# Redesigning a Minibinder Against a Lytic Transglycosylase Domain-Containing Protein

The target was a lytic transglycosylase domain-containing protein from a Gammaproteobacteria bacterium, possibly a single domain of it: MRFVFGALLVFSLWQSSTILFAATMLRIHGGAEDESSVSQITLAREADNRNPKVLGWLVRYDPVLADRLRTARELTKLEPFLGSAWANLFELKLASRELDGEAELALAQAVEFSPYDPIVQEQLVRAGVAGWLAMPPNMRRTLIAVAADMLNSKASHRASVRRELVRDSGWLPLVCKERTHTMCSDS

The starting binder was a helical miniprotein of 64 residues: MTREELKEAFKEIVKELKEEGKFEGDIDDWSRASEILAERVGNENASNEEIFFIMSEVITEENK

Modelled complex:
């Protein structure tokens, strides 16, 4: 019986150490985007392979697109109600030119779960600028709707900053073709 | 190609479409015009972002 208790204690200490290592690497290196940080955060993933913050970092900064896609799919399974996870997957599918049913689902889920999240909305409209010519008409219209919702946001004292973002990103004239808004008369 | 040259090429495409009766000014018409610009100039002469911003500018100018 002493051997069994000793083995459980060692296992528990090992698990705690791997969790702490991953959190420490993310804290130290998570602010940088260089190749050294990617290597260190990859080690954090190996130590704690289901850490959503580590996976979220790698989805954003891993230099290998195929690996970012795989990680993004994994993150949507771990956190299926996190709209930012779906927005990341959509952006990566668009960057890969893989505009299939998975891309359609990712866009729909990002909008469903984060309809008013300013970070998700900005990410989607920026991806739409870069991927405009690759998108089918239905996705283009969905992103125009996202930009229109950004204009109508009443939730934040930063509402004027978000309206300027829609104007400066080039979406305002397209929104005005589809919707009525007071900024359309000012432009 | 300069940005001004791209913009004039886009305006010519829109003008041609209007003269043919194929441009009523909805989003699908603007989207089609942007695709035509991309086909004529090629990826090496204009990025997707440049074409999007040129389209946005021309829509703005047409509304004035």
């Amino acid at each position: 019986m002493r051997f069994v208790f000793g083995a459980l204690l060692v296992f528990s200490l090992w698990q705690s150490s791997t969790i702490l290592f991953a959190a420490t690497m993310l804290r130290i290196h998570g602010g940088a985007e260089d190749e050294s940080s990617v290597s260190q955060i990859t080690l954090a993933r190996e130590a704690d392979n289901r850490n959503p913050k580590v996976l979220g970092w790698l989805v954003r900064y891993d230099p290998v697109l195929a690996d970012r896609l795989r990680t993004a799919r994994e993150l949507t399974k771990l956190e299926p109600f996190l709209g930012s996870a779906w927005a990341n997957l959509f952006e990566l599918k668009l960057a890969s030119r893989e505009l299939d049913g998975e891309a359609e689902l990712a866009l729909a889920q990002a909008v469903e779960f984060s309809p008013y999240d300013p970070i998700v909305q900005e990410q989607l409209v920026r991806a739409g600028v870069a991927g405009w010519l690759a998108m089918p008409p239905n996705m283009r219209r969905t992103l125009i709707a996202v930009a229109a919702d950004m204009l109508n946001s009443k939730a934040s004292h930063r509402a004027s900053v978000r309206r300027e973002l829609v104007r400066d990103s080039g979406w305002l004239p397209l929104v005005c073709k589809e919707r009525t808004h007071t900024m359309c008369s000012d432009s | 190609m300069t940005r001004e040259e791209l913009k004039e090429a886009f305006k010519e495409i829109v003008k041609e479409l209007k003269e043919e009766g194929k441009f009523e000014g909805d989003i699908d018409d603007w989207s089609r015009a942007s695709e035509i610009l991309a086909e004529r100039v090629g990826n090496e002469n204009a990025s997707n972002e440049e074409i999007f911003f040129i389209m946005s500018e021309v829509i703005t100018e047409e509304n004035k």

The site was mostly helical. Binder helix 3 lay against nonpolar target residues, including Val129, Trp132, Leu133, Trp171, Pro173 and Leu174, while helix 2 faced the positively charged Arg140, Arg141 and Lys177. Throughout, residues numbered 64 or below belong to the binder, and all higher numbers to the target.

All structures and mutational effects described here were predicted by computation, and none was measured. Each candidate was made from the parent sequence, the best design at that point, and replaced it only if predicted to bind better.

## 1. Positions 28 and 48

With aspartate 28 to serine and asparagine 48 to glutamine, the binder was predicted to grip the target about as well as before. Ser28, in helix 2, gave up a salt bridge to Arg141. In helix 3, Gln48 exchanged a hydrogen bond to the backbone of Ala130 for bonds to those of Trp132 and Leu133. Both changes may have been harmless, or they may have offset each other. Neither was kept.

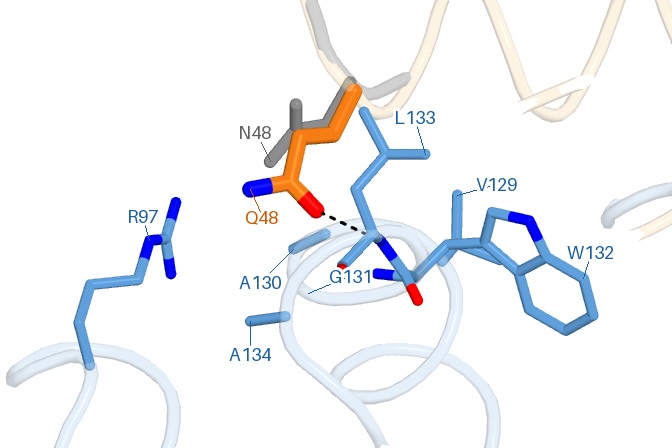
Asparagine 48 (gray) to glutamine (orange), with target residues in blue, including Ala130, Gly131, Trp132 and Leu133. Here and below, any dashes link polar atoms that lie close in one sampled model; only those that persist from model to model count as bonds in the text.

## 2. Positions 25 and 52

Computed for glycine 25 to alanine and phenylalanine 52 to tryptophan: much weaker binding. Phe52 had projected from helix 3 into a pocket formed by Val129, Trp132, Gly170, Trp171 and Leu174, while Gly25, in a loop, grazed Lys177. The candidate could not be placed reliably on the target, so its contacts were unknown. Tryptophan may have been too bulky, or the loop may have needed glycine's flexibility.

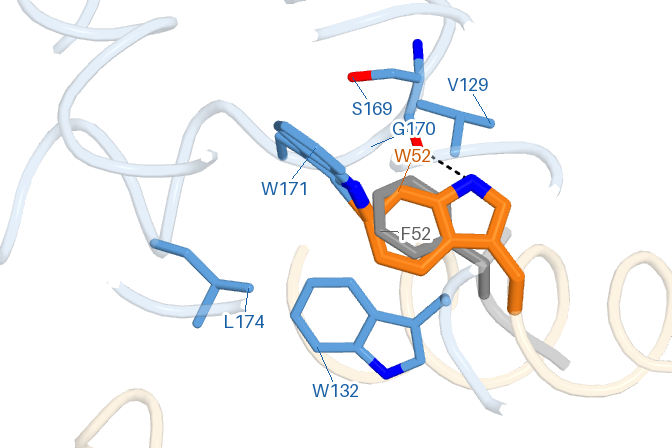
Phenylalanine 52 to tryptophan, among target residues Val129, Trp132, Trp171 and Leu174.

## 3. Positions 27, 45, 52 and 53

Mutating isoleucine 27 to proline, asparagine 45 to serine, phenylalanine 52 to aspartate and phenylalanine 53 to valine greatly reduced predicted affinity. Ile27 had rested against Ile144, Leu174, Lys177 and Glu178, and Phe53 against Ser169 and Gly170, while loop residue Asn45 had no regular partner. No dependable binding mode emerged. A charge in the nonpolar pocket and a proline in helix 2 were both plausible causes.

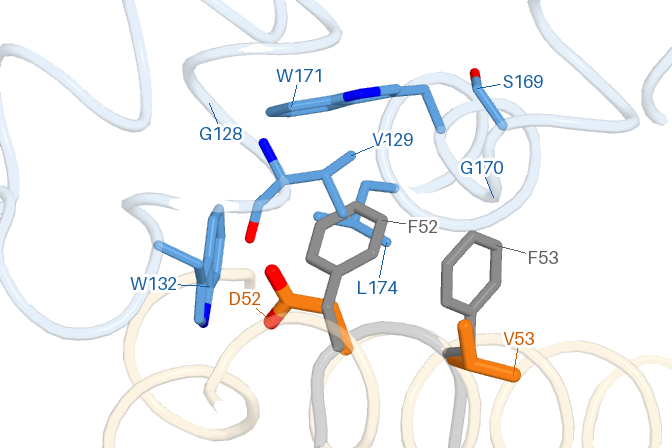
Phenylalanine 52 to aspartate and phenylalanine 53 to valine, overlaid on the parent's pose near target residues Trp132, Ser169, Gly170 and Trp171.

## 4. Positions 28 and 35

With aspartate 28 to glutamate and glutamate 35 to glutamine, the binder was predicted to grip the target better. The longer Glu28 lay against Pro137 and moved its salt bridge from Arg141 to Arg140. Position 35, formerly paired with Arg140, now touched Leu133 and hydrogen-bonded to its backbone. Ile27 and Ser31 also reached Trp132, and the Gly25 backbone bonded to Lys177, although Ala38 left Leu133.

Unlike a charged glutamate, glutamine can donate hydrogen bonds, and together the mutations seemed to seat helix 2 more favorably. This candidate became the parent sequence.

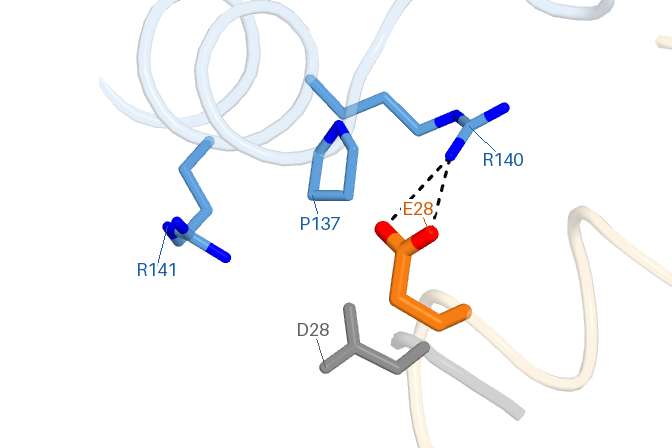
Aspartate 28 to glutamate, beside target residues Pro137, Arg140 and Arg141.

## 5. Positions 49 and 52

Computation for glutamate 49 to leucine and phenylalanine 52 to leucine indicated much weaker binding. In helix 3, position 49 shifted from Val129 and Ala130 to Ser169. Leu52 kept Trp132 and Trp171 but no longer reached Val129, Gly170 or Leu174. The salt bridge between Glu28 and Arg140 also disappeared, despite new hydrogen bonds to that arginine. Looser packing around Val129 may have mattered, but neither mutation could be singled out.

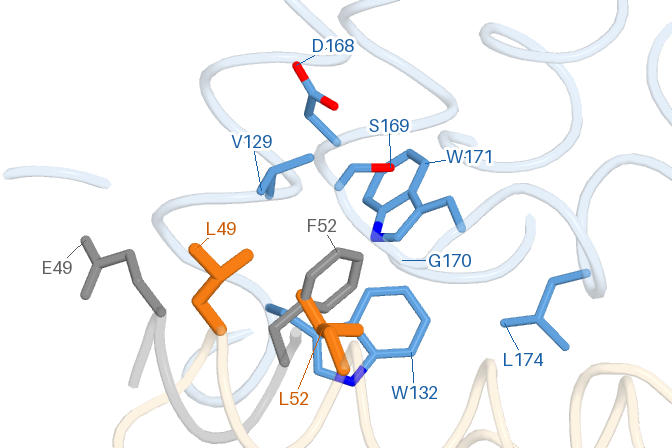
Phenylalanine 52 to leucine and glutamate 49 to leucine, with target residues Val129, Trp132, Ser169 and Trp171.

## 6. Positions 31 and 49

The serine 31 to methionine and glutamate 49 to leucine mutations sharply reduced modelled affinity. Met31 extended from helix 2 to Leu133 but lost serine's hydrogen bond to Arg140. Leu49 retained only Val129, and Asn48 lost its bond to the Ala130 backbone. Added nonpolar surface apparently did not repay these losses. Leu49, shared with candidate 5, came under suspicion, though it had not been tested alone.

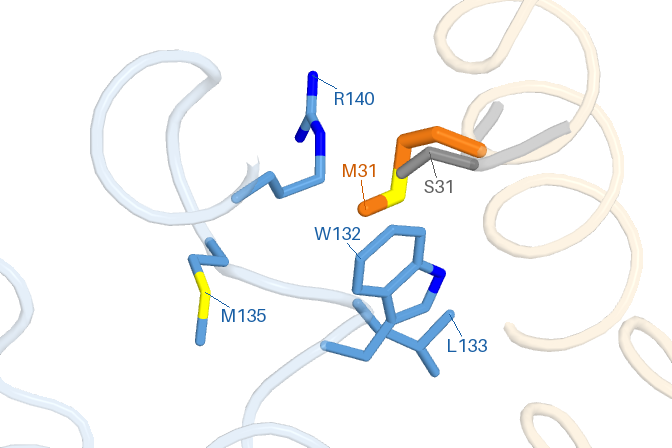
Serine 31 to methionine, near target residues Trp132, Leu133 and Arg140.

## 7. Positions 28 and 52

With glutamate 28 to aspartate and phenylalanine 52 to asparagine, the binder was expected to grip the target far worse. Glu28 had paired with Arg140 and Phe52 had filled the pocket, but the new complex was too uncertain to interpret. Because the starting design had accommodated Asp28, the likelier cause was the small, polar Asn52, whose amide would be costly to bury beside Trp132 and Trp171.

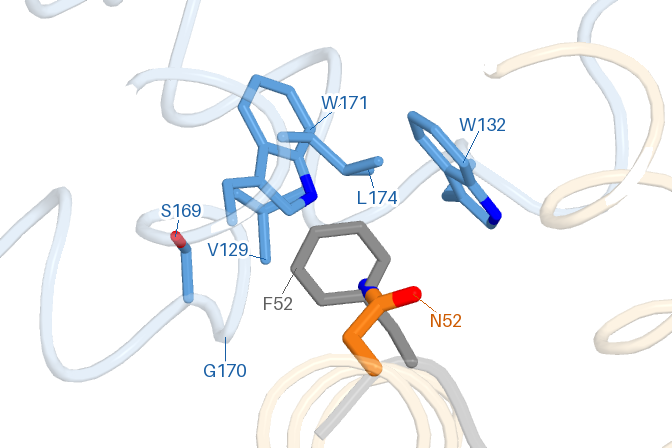
Phenylalanine 52 to asparagine, among target residues Val129, Trp132, Trp171 and Leu174.

## 8. Positions 3, 28, 35 and 60

Computed for arginine 3 to tyrosine, glutamate 28 to aspartate, glutamine 35 to glutamate and threonine 60 to isoleucine: weaker binding. Asp28 and Glu35 resumed their original salt bridges, while Ile27 and Ser31 withdrew from Trp132 and Ser31 lost its bond to Arg140. Position 3, in helix 1, stayed out of the interface, and Ile60 settled against Pro173, which threonine had only brushed. Undoing candidate 4 was the simplest explanation, and that design remained the parent sequence.

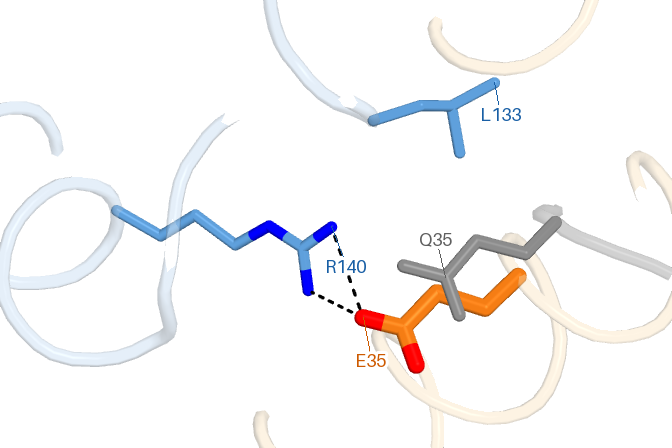
Glutamine 35 to glutamate, with target residues Leu133 and Arg140.

## 9. Positions 43, 52, 53 and 60

Mutating asparagine 43 to tyrosine, phenylalanine 52 to leucine, phenylalanine 53 to leucine and threonine 60 to isoleucine enhanced predicted affinity. Tyr43 brought a previously idle loop position onto Leu133, and Ile60, late in helix 3, met Pro173 and Ser187. Leu52 again held only Trp132 and Trp171, while Leu53 merely skimmed the surface. Elsewhere, Glu28 gained a salt bridge to Arg141, and Trp30 replaced Ile27 against Leu174.

New nonpolar contacts at the edges may have outweighed the smaller central side chains. Leu52 was evidently acceptable here, adding to the suspicion of Leu49 in candidate 5. All four mutations entered the parent sequence.

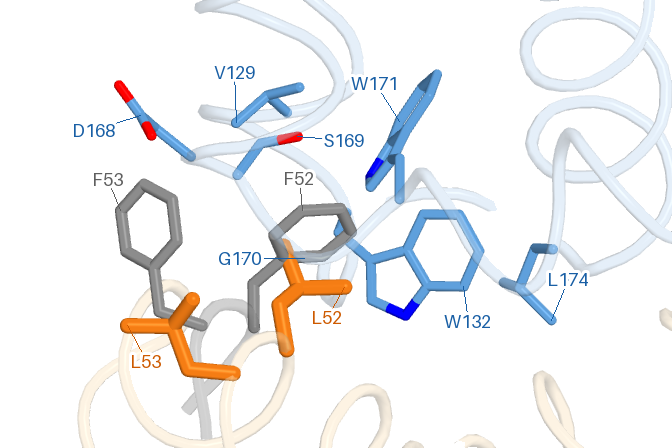
Phenylalanines 52 and 53 to leucine, near target residues Trp132, Asp168, Ser169, Gly170 and Trp171.

## 10. Positions 51 and 52

With isoleucine 51 to leucine and leucine 52 to methionine, the binder was predicted to grip the target much less well. Ile51 had contacted Leu133, and Leu52 the pocket tryptophans. The candidate found no trustworthy orientation, and the old contacts did not explain why such conservative changes cost so much. Side-chain shape may have mattered as well as hydrophobicity.

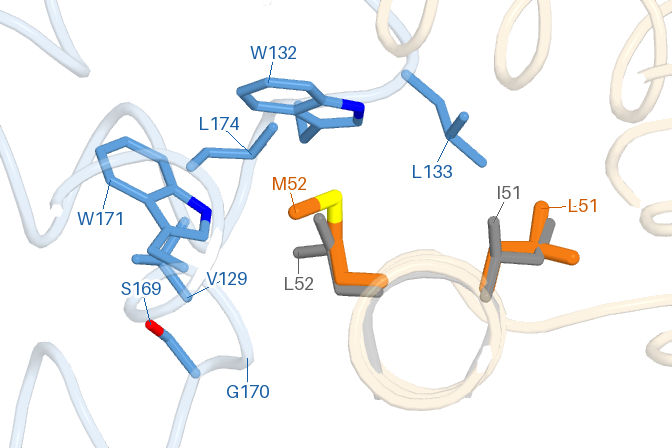
Leucine 52 to methionine and isoleucine 51 to leucine, with target residues Trp132, Leu133 and Trp171.

## 11. Positions 26 and 56

Computation for aspartate 26 to arginine and serine 56 to proline gave far weaker binding. Loop residue Asp26 had made no lasting contact, whereas Ser56 sat against Gly170 and Pro173. The candidate's placement was unresolved. Proline lacks a backbone amide hydrogen and probably disrupted helix 3, although Arg26 might also have been repelled by the target's basic patch.

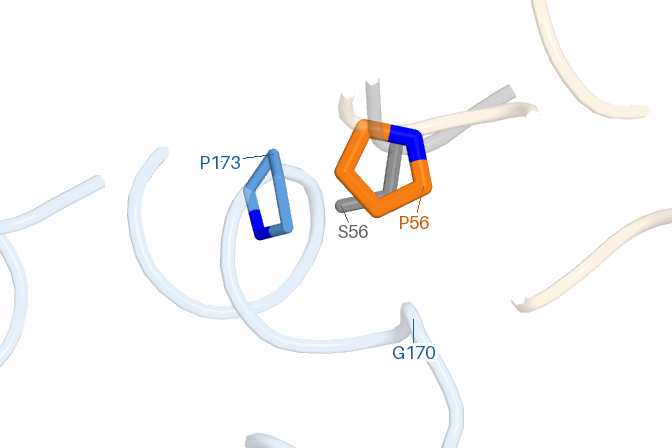
Serine 56 to proline, superimposed on the parent's pose beside target residues Gly170 and Pro173.

## 12. Positions 31 and 48

The serine 31 to tryptophan and asparagine 48 to tryptophan mutations greatly reduced computed affinity. Ser31 had hydrogen-bonded to Arg140, and Asn48 to the backbones of Val129, Ala130 and Leu133. No convincing complex was obtained. The large rings probably crowded these close approaches and could not reproduce their hydrogen bonds.

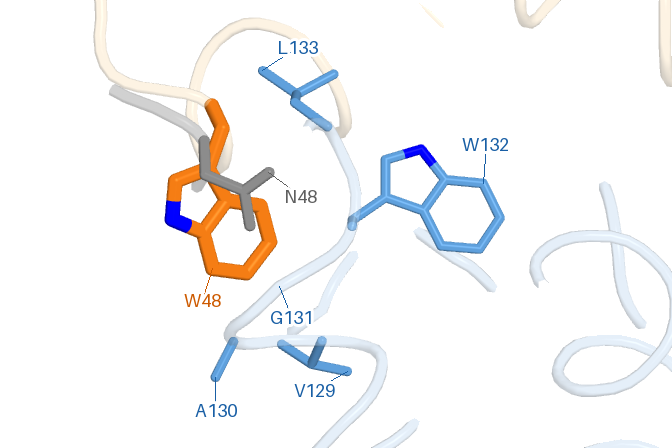
Asparagine 48 to tryptophan, alongside target residues Val129 through Leu133.

## 13. Positions 24 and 26

With glutamate 24 to lysine and aspartate 26 to glutamate, the binder was predicted to grip the target better. Neither loop position engaged the target consistently, before or after. The only contact change was at Asn48, which switched a hydrogen bond from the backbone of Ala130 to that of Trp132. The contacts did not explain the gain, though an indirect effect on loop shape was possible. Both mutations joined the parent sequence.

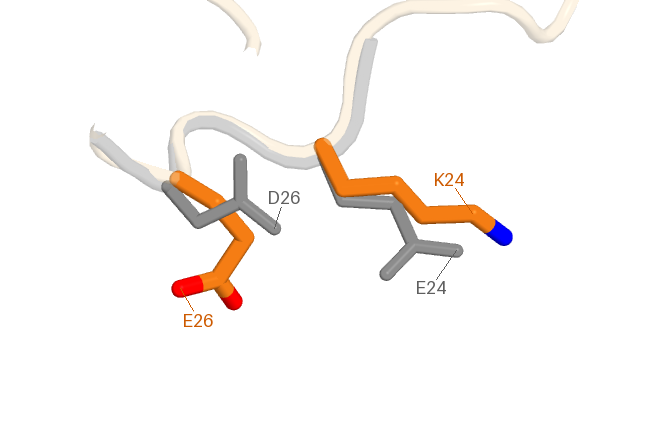
Aspartate 26 to glutamate and glutamate 24 to lysine, with no target residue near enough to appear.

## 14. Positions 27 and 51

Computed for isoleucine 27 to lysine and isoleucine 51 to glutamine: much weaker binding. Ile27 had nestled among Arg141, Ile144, Lys177 and Glu178, while Ile51 by now had only slight contact with Leu133. The new arrangement could not be established. Lys27 may have traded nonpolar packing for charge repulsion, and Gln51 may have unsettled the binder's own fold.

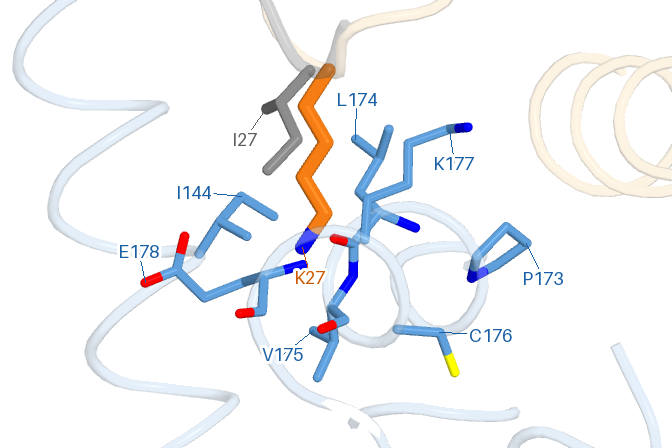
Isoleucine 27 to lysine, overlaid on the parent's pose near target residues Ile144, Leu174, Lys177 and Glu178.

## 15. Positions 28 and 52

Mutating glutamate 28 to arginine and leucine 52 to asparagine severely reduced predicted affinity. The first mutation reversed the charge that had paired with Arg141, and the second put a polar group where leucine had met Trp132 and Trp171. No reliable complex resulted, and either change could have been responsible. The parent sequence was retained.

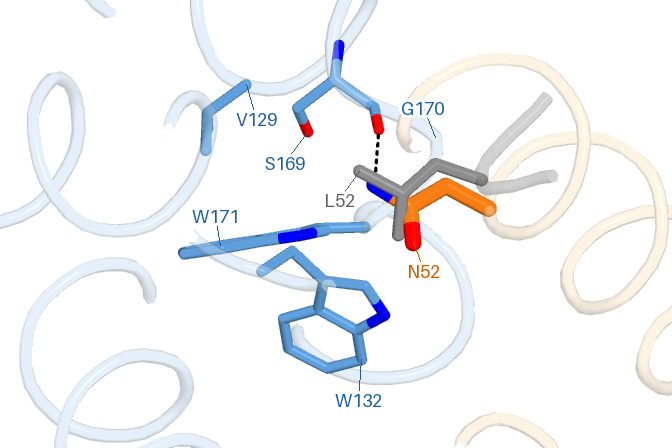
Leucine 52 to asparagine, among target residues Val129, Trp132 and Trp171.

## The final design

Candidate 13 was the best overall, with far better predicted binding than the starting design: MTREELKEAFKEIVKELKEEGKFKGEIEDWSRASQILAERVGYENASNEEILLIMSEVIIEENK

It combined Glu28 and Gln35 from candidate 4, Tyr43, Leu52, Leu53 and Ile60 from candidate 9, and its own Lys24 and Glu26.

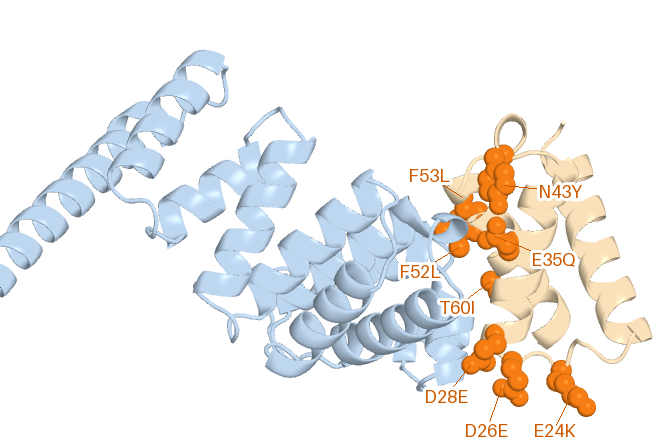
The final complex, with the target pale blue, the binder pale orange and side chains that differ from the start as orange spheres.

## What this target wants from a binder

Because mutations always came in groups, preferences at single positions remained inferences. Along helix 3, the predictions favored a well-fitting hydrophobic residue at position 52, leucine or phenylalanine, against Trp132 and Trp171. Met55, Ile59 and Ile60 covered Pro173 and Leu174, with the small Ser56 beside Gly170. An amide at position 48 bonded to the target backbone around Trp132, while nearby Ala38 and Tyr43 covered Leu133.

Along helix 2, the predictions favored nonpolar Ile27 against Ile144, Trp30 against Leu174 and Lys177, and small hydroxyl side chains at positions 31 and 34 for Arg140 and Trp132, respectively. Glutamate at 28 and glutamine at 35 were preferred as a pair, and in the final model they engaged Arg141 and Arg140.

The predictions disfavored candidates with polar residues or tryptophan at 52, leucine at 49, bulky replacements at 31 and 48, positive charges at 26 to 28, or proline in the contacting helices. Even a conservative double change at 51 and 52 was predicted to be very costly.